The target is the epsilon chain of the chloroplast ATP synthase of spinach (Spinacia oleracea), a small subunit of the enzyme that makes ATP during photosynthesis.

Target sequence: MTLNLCVLTPNRSIWNSEVKEIILSTNSGQIGVLPNHAPTATAVDIGILRIRLNDQWLTLALMGGFARIGNNEITILVNDAERGSDIDPQEAQQTLEIAEANLRKAEGKRQKIEANLALRRARTRVEASNTISS

The starting design is a 63-residue minibinder with the sequence: NITEKEFDREIEKVFKEFARLHRIYMKNPGEEFRKLRRKLRKEMDGLIAKAKRLKRIYLASLQ

Predicted structure:
Amino acid sequence: MTLNLCVLTPNRSIWNSEVKEIILSTNSGQIGVLPNHAPTATAVDIGILRIRLNDQWLTLALMGGFARIGNNEITILVNDAERGSDIDPQEAQQTLEIAEANLRKAEGKRQKIEANLALRRARTRVEASNTISS
Amino acid sequence: NITEKEFDREIEKVFKEFARLHRIYMKNPGEEFRKLRRKLRKEMDGLIAKAKRLKRIYLASLQ
């Protein structure tokens, strides 16, 4: 049995095929989705989406969005996404270091909120790039 | 306050509209469509935000 997974950003279709399983990051933690999962609709947090094809796992970095699950179909609308294999690990690490420095320099509530979001995005990209070593 | 049936209906509308706009976006890839593509991107970002708001409203209705 399989799931039909569709991951869309406004300007790209990142994924559109059958998969065996996914692990999705939500506000309340990671959820695993297997065939016949009960219907649900949930906010998708900045984090990793793991996709199982047969015996291989693939990783996407998701920058937040919303998912609908039901009838063995999963549709994920995200503001942005990257396949882990498309992320340059050195560039991602450099972006992480910049985001960390910006958080240390942030003054006031608004700047700290923005800096924390940038840091979460950068950490997610580094994590996704490391899961697919090449 | 919204019911589960109303939530499901509104979420379905969001996903259908996103798919419609996305299809238009993908069919018009050239630089000459830059203004259209920017507008479509903005609308699709708004649909994601709308889905999140609908979920929050629905959850508040359960309390």

The site consists mainly of beta strands. Target Leu8, Phe66 and Leu77 provide a hydrophobic surface, bordered by the Pro10–Asn11 loop, the Ala41–Ala43 segment, Arg68 and Asn79. The binder covers it with two helices, the first presenting Ile11, Phe15, Phe18 and His22, and the second Met44, Ile48 and Lys55. All structures here are computed models, and the binding outcomes are predictions drawn from them rather than measurements. Each mutant is made from, and compared with, the best design so far, termed the incumbent. Mutations always refer to the binder.

## Mutant 1

Compared with the starting design, the binder carrying p.Ile11Val, p.Phe15Tyr and p.Tyr25Thr shows a large loss of predicted affinity. Originally, binder Ile11 rests on target Phe66, binder Phe15 on target Phe66, Ala67, Arg68, Thr75 and Leu77, and binder Tyr25 on target Asn11. The mutant cannot be placed reliably, so its contacts are unknown.

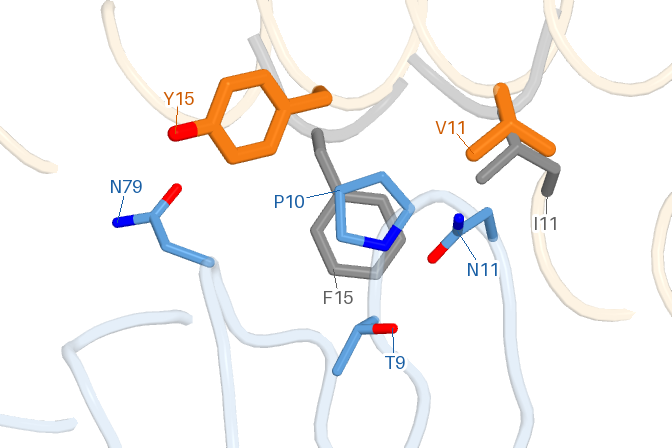
Mutations p.Phe15Tyr and p.Ile11Val, with old side chains (gray) overlaid on new (orange), near target Thr9, Pro10, Asn11 and Asn79 (blue). Each close-up shows one of several predicted models, with close polar atoms joined by dashes; the text goes by what most predictions agree on, which may be fewer bonds.

## Mutant 2

In predicted binding, the p.Phe15Tyr, p.Phe18Leu and p.Tyr25Leu variant is severely impaired. No dependable complex emerges. Binder Phe18 normally spans target Leu8, Thr9, Pro10 and Leu77, and leucine may be too small to do so, although the accompanying mutations could equally be responsible.

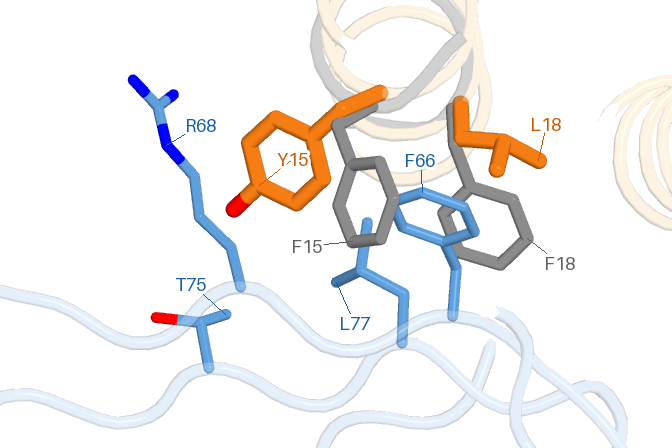
Mutations p.Phe15Tyr and p.Phe18Leu, overlaid on the incumbent, with target Phe66, Arg68, Thr75 and Leu77.

## Mutant 3

Introduced into the incumbent, p.Phe15Asp, p.Phe18Glu and p.Lys55Gln produce a large computed loss in binding. The binding mode becomes uncertain. Carboxylates replace both rings that cover target Leu77, and burying charge there is probably costly. The binder also gives up the lysine that hydrogen-bonds to the backbone of target Ala41.

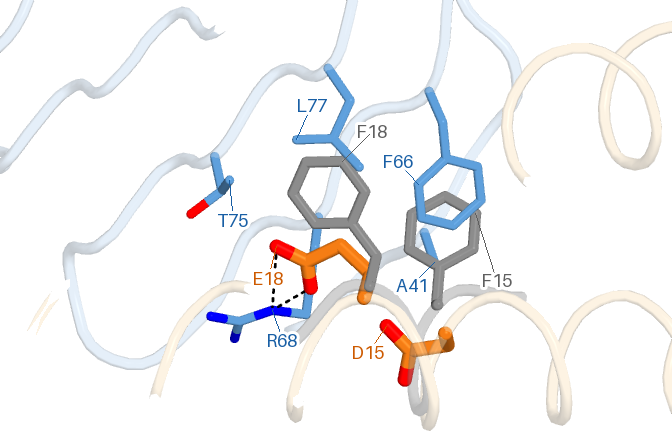
Mutations p.Phe18Glu and p.Phe15Asp, overlaid on the incumbent, with target Ala41, Phe66, Arg68 and Leu77.

## Mutant 4

For p.His22Gln, p.Tyr25Leu and p.Ile48Gln, the prediction is greatly impaired binding. In the incumbent, binder His22 hydrogen-bonds to the backbone of target Thr9, while binder Ile48 lies against target Gly65, Leu77, Val78 and Asn79. A polar amide plausibly suits the latter patch poorly, but no trustworthy structure is available to show this.

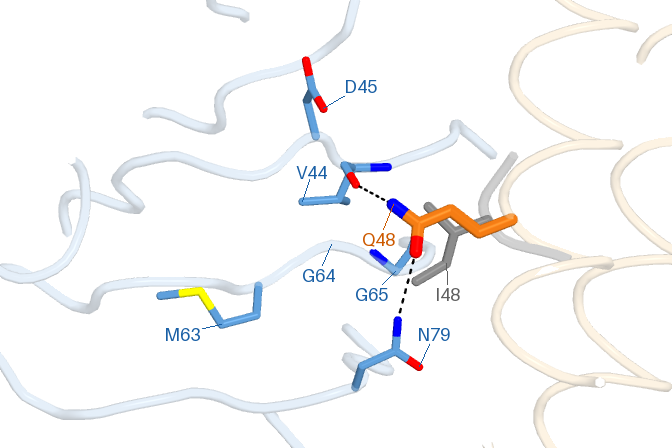
Mutation p.Ile48Gln, overlaid on the incumbent, with target Val44, Gly64, Gly65 and Asn79.

## Mutant 5

Relative to the incumbent, the binder carrying p.Met44Leu and p.Lys52Leu shows lower predicted affinity. Binder Leu44 retains the contact with target Pro10, whereas position 52 shifts from target Gly65 to Ala43. Binder Phe18 leaves target Pro10, binder Ile48 leaves target Gly65, and binder Arg41 loses its hydrogen bond to the target Asn79 backbone. These losses appear to outweigh new peripheral packing.

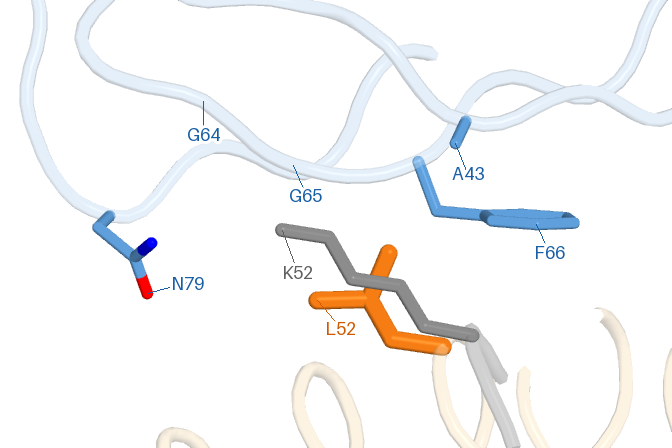
Mutation p.Lys52Leu beside target Ala43, Gly65 and Phe66.

## Mutant 6

In modelled binding, the p.Phe15Glu, p.His22Met and p.Arg41Gln variant is much weakened. Its position on the target is unresolved. An acid replaces the central ring, and the side chains that bond to the backbone of target Thr9 and Asn79 are both exchanged, so packing and polar anchoring may suffer together.

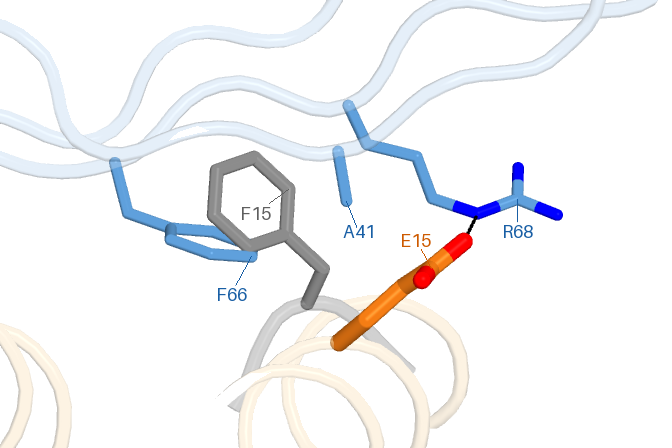
Mutation p.Phe15Glu, overlaid on the incumbent, with target Ala41, Phe66 and Arg68.

## Mutant 7

Placed in the incumbent, p.Phe7Leu and p.Tyr25Leu produce a large predicted gain in binding. Binder position 7 loses its contact with target Ala41, and position 25 moves from target Asn11 to Pro10, a reasonable partner for an aliphatic side chain. Binder Met26 reaches target Arg12, while binder Phe18 leaves target Pro10. These modest exchanges do not explain so large a gain. The mutant becomes the incumbent.

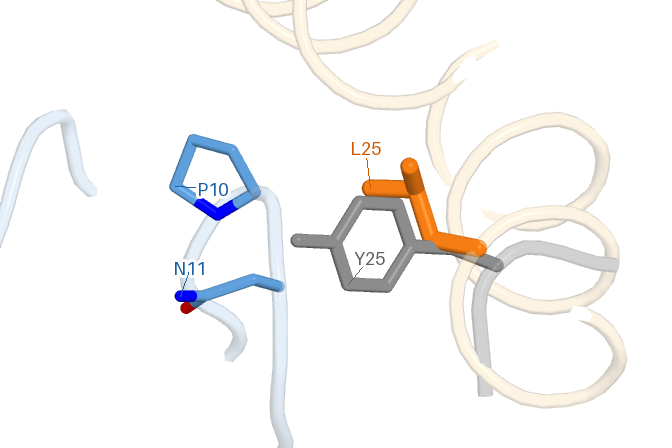
Mutation p.Tyr25Leu beside target Pro10 and Asn11.

## Mutant 8

The prediction for p.Glu12Asp, p.Leu25Tyr and p.Lys55Tyr is improved binding. Binder Asp12 forms a salt bridge with target Arg68, which the incumbent's glutamate only grazes. Binder Tyr55 gives up the lysine's hydrogen bond to target Ala41 but lies across target Thr42, Ala43 and Phe66, suggesting that a broad ring suits this edge. The restored Tyr25 returns to target Asn11, and binder Phe18 regains target Pro10. All three mutations are carried forward, their individual contributions unresolved.

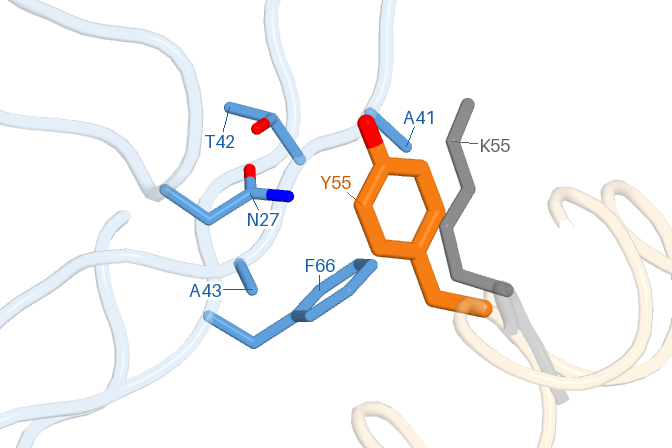
Mutation p.Lys55Tyr with target Ala41, Thr42, Ala43 and Phe66.

## Mutant 9

Against the new incumbent, the binder carrying p.Ile11Tyr, p.Phe15Gln and p.Met44Thr shows a steep fall in predicted affinity. It adopts no well-defined orientation. Crowding at target Phe66, loss of the central aromatic ring and a shorter reach toward target Pro10 are all possible causes.

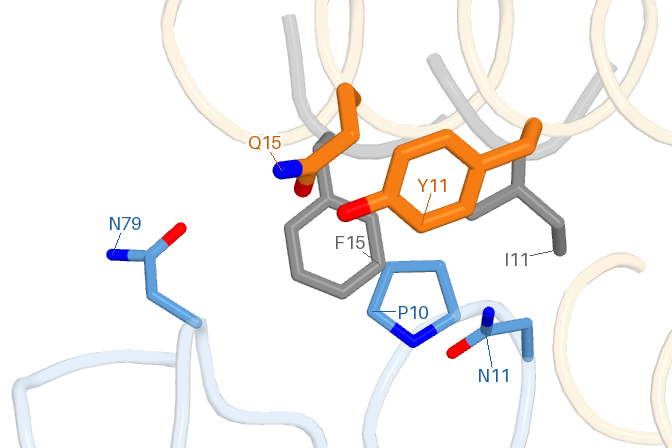
Mutations p.Phe15Gln and p.Ile11Tyr, overlaid on the incumbent, with target Pro10, Asn11 and Asn79.

## Mutant 10

In computed binding, the p.Arg41Glu and p.Tyr55His variant is impaired. Binder Glu41 still touches target Pro10 but cannot donate arginine's hydrogen bond to the target Asn79 backbone. Binder His55 gains a bond to the target Ala41 backbone yet no longer covers target Ala43. Either loss could underlie the decline.

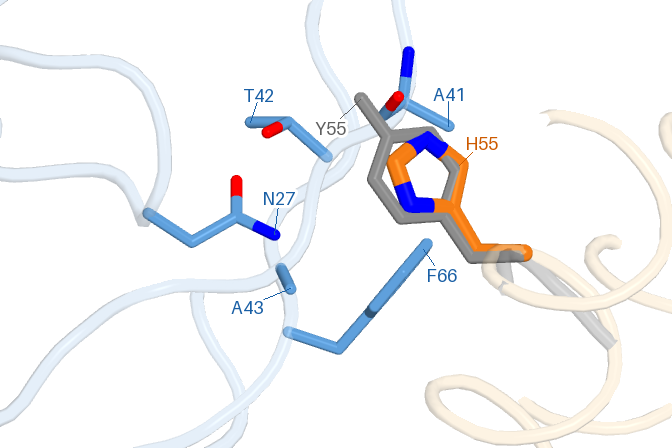
Mutation p.Tyr55His with target Ala41, Thr42, Ala43 and Phe66.

## Mutant 11

Introduced together, p.Tyr25Asn, p.Met26Leu and p.Asp45Gln produce a large loss in predicted binding. Binder Asn25 replaces ring packing with hydrogen bonds to target Asn11 and the Pro10 backbone, and binder Leu26 meets target Arg12. Binder Gln45 loses the aspartate's hydrogen bond to target Asn79. The contacts scarcely explain the size of the loss, although exposed hydrogen bonds often contribute little because they compete with water.

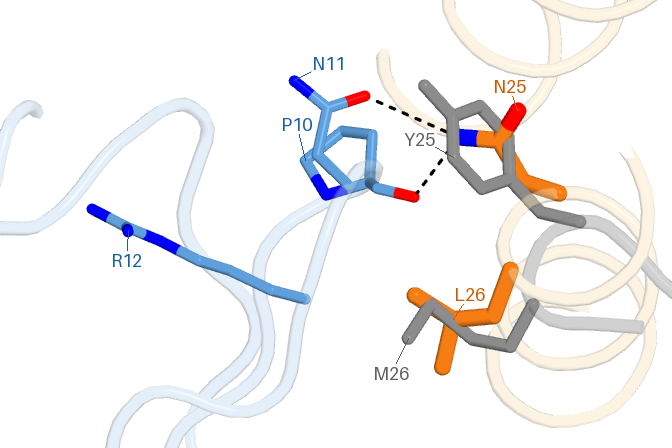
Mutations p.Tyr25Asn and p.Met26Leu beside target Pro10, Asn11 and Arg12.

## Mutant 12

Modelling of p.Phe15Val, p.Tyr25Phe and p.Lys52Asp indicates impaired binding. Binder Val15 keeps the ring's partners except target Ala67, and binder Phe25 stays on target Asn11. Position 52 moves from target Gly65 to Phe66, while binder Ile48 loses target Gly65 and Val78. Valine may preserve the hydrophobic character of the centre while filling it less well.

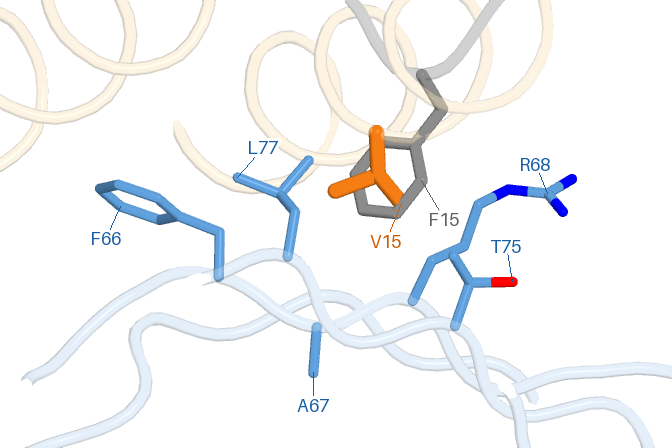
Mutation p.Phe15Val among target Phe66, Ala67, Arg68, Thr75 and Leu77.

## Mutant 13

Compared with the incumbent, the binder carrying p.Ile11Asn, p.Phe18Trp and p.Tyr55Ser shows far lower predicted affinity. No credible arrangement is found. Two side chains covering target Phe66 become smaller and more polar, and tryptophan may be too bulky for the space beside target Leu8 and Leu77.

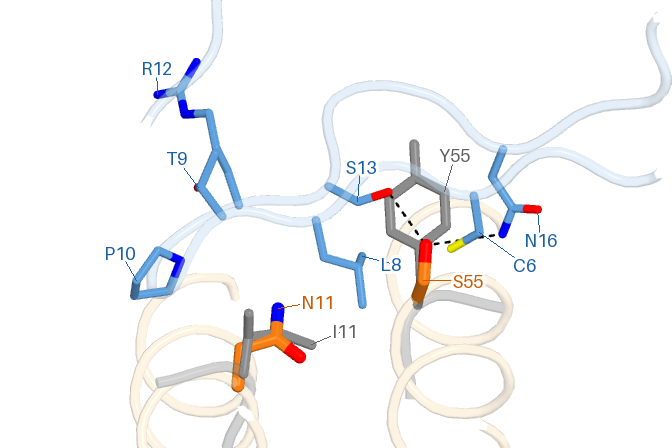
Mutations p.Tyr55Ser and p.Ile11Asn, overlaid on the incumbent, with target Leu8, Pro10, Arg12 and Ser13.

## Mutant 14

In expected binding, the p.Phe15Ile, p.Phe18Ile and p.Ile48Asp variant is strongly impaired. The complex is too uncertain for contacts to be assigned. All three original residues converge on target Leu77, so removing both rings and adding a charge probably dismantles this hydrophobic cluster.

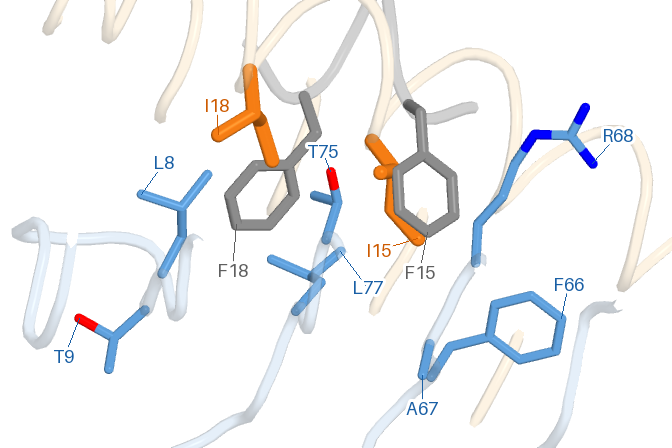
Mutations p.Phe15Ile and p.Phe18Ile with target Leu8, Phe66, Arg68 and Leu77.

## Mutant 15

Applied to the incumbent, p.Phe15Tyr and p.Tyr55Leu produce a large modelled loss in binding. Binder Tyr15 hydrogen-bonds to the backbone of target Arg68 and Thr75 but loses target Ala67, and binder Leu55 loses target Ala43. The new bonds may fail to repay burial of the hydroxyl, although reduced coverage at position 55 could also be responsible.

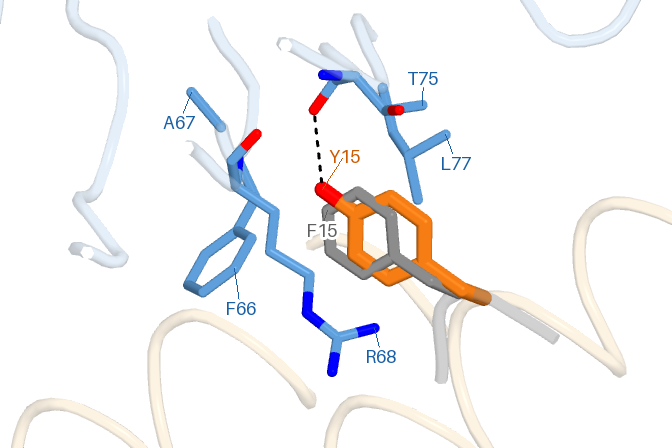
Mutation p.Phe15Tyr among target Phe66, Ala67, Arg68, Thr75 and Leu77.

## Mutant 16

For p.Pro29Arg, p.Phe33Asn and p.Asp45His, the prediction is slightly improved binding. From the binder loop, Arg29 hydrogen-bonds to the backbone of target Asn11, whereas proline has no stable contact. Binder His45 preserves the hydrogen bond to target Asn79 and adds packing against that residue and target Pro10. Position 33 has no persistent partner before or after. The added rim contacts may account for the small gain, and all three mutations are retained.

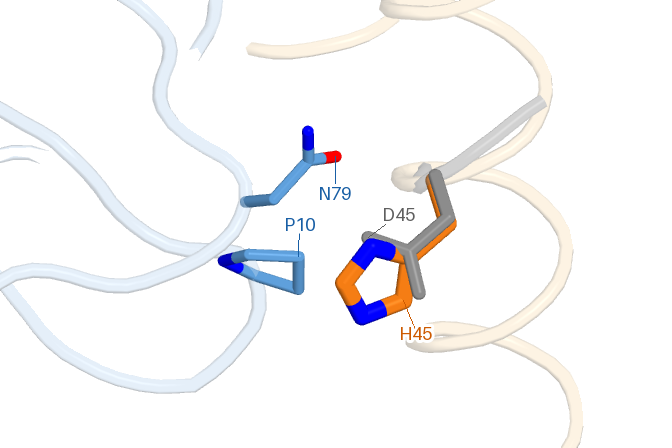
Mutation p.Asp45His beside target Pro10 and Asn79.

## Mutant 17

Relative to this incumbent, the binder carrying p.His22Trp, p.Met26Asn and p.Arg29Asn shows essentially no change in predicted affinity. Binder Trp22 keeps the backbone bond to target Thr9, loses that to target Arg12, and spreads over target Leu8, Pro10, Arg12 and Ser13. Position 26 remains marginal, and binder Asn29 loses the bond to target Asn11. Gains and losses may cancel, and the incumbent stands.

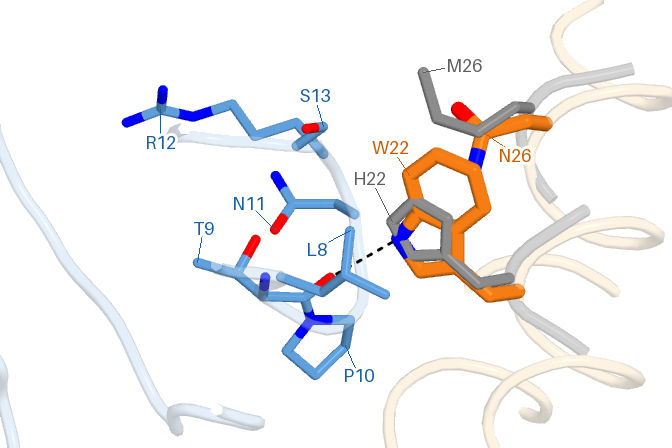
Mutations p.His22Trp and p.Met26Asn along target Leu8 to Ser13.

## Mutant 18

In predicted binding, the p.Arg9Lys, p.Met44Lys and p.Tyr55Phe variant is about unchanged. Binder Phe55 covers target Thr42, Ala43 and Phe66 as tyrosine does, suggesting that the hydroxyl is dispensable. Binder Lys44 adds a backbone bond to target Pro10, binder His22 loses its bond to target Thr9 but gains one to target Ser13, and position 9 stays outside the interface. The mutations are not adopted.

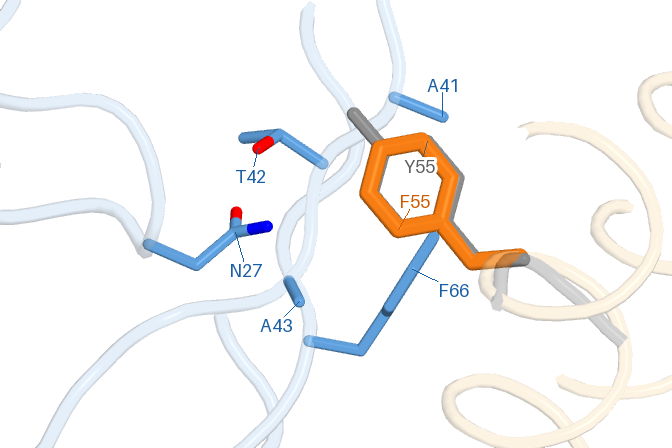
Mutation p.Tyr55Phe with target Thr42, Ala43 and Phe66.

## The resulting design

The best design overall is mutant 16, which has a confidently modelled interface and is predicted to bind far better than the start. It carries p.Phe7Leu, p.Glu12Asp, p.Pro29Arg, p.Phe33Asn, p.Asp45His and p.Lys55Tyr.

Final sequence: NITEKELDREIDKVFKEFARLHRIYMKNRGEENRKLRRKLRKEMHGLIAKAKRLYRIYLASLQ

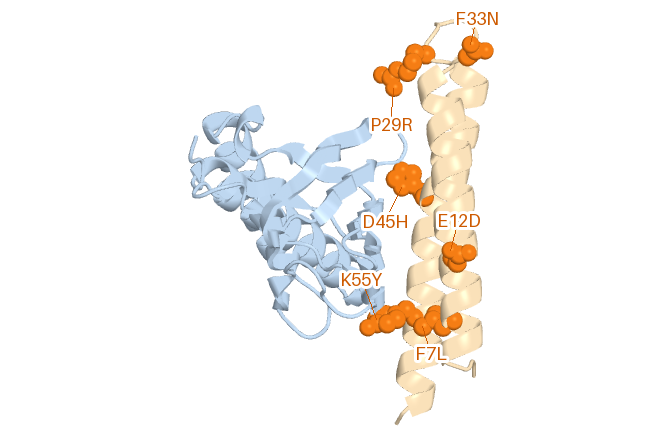
The final complex, with the target pale blue, the binder pale orange and side chains that differ from the start as orange spheres.

Because every mutant combines mutations, preferences at single positions remain inferences. The predictions favor a hydrophobic centre in which binder Phe15, Phe18 and Ile48 surround target Leu77 and binder Ile11 covers target Phe66. Every mutant altering one of these four fares worse, even when the replacement is conservative.

At the rim, the predictions favor tyrosine or phenylalanine at binder position 55 over target Thr42, Ala43 and Phe66, aspartate at 12 facing target Arg68, and histidine at 45 bonded to target Asn79. Around the target Pro10–Asn11 loop, they accommodate histidine or tryptophan at binder position 22, tyrosine or leucine at 25, and arginine at 29 and 41. Binder Leu7 accompanies the largest gain without an evident structural reason. The changes to avoid are charged, polar or resized side chains in the centre, and the sacrifice of broad packing merely to add hydrogen bonds.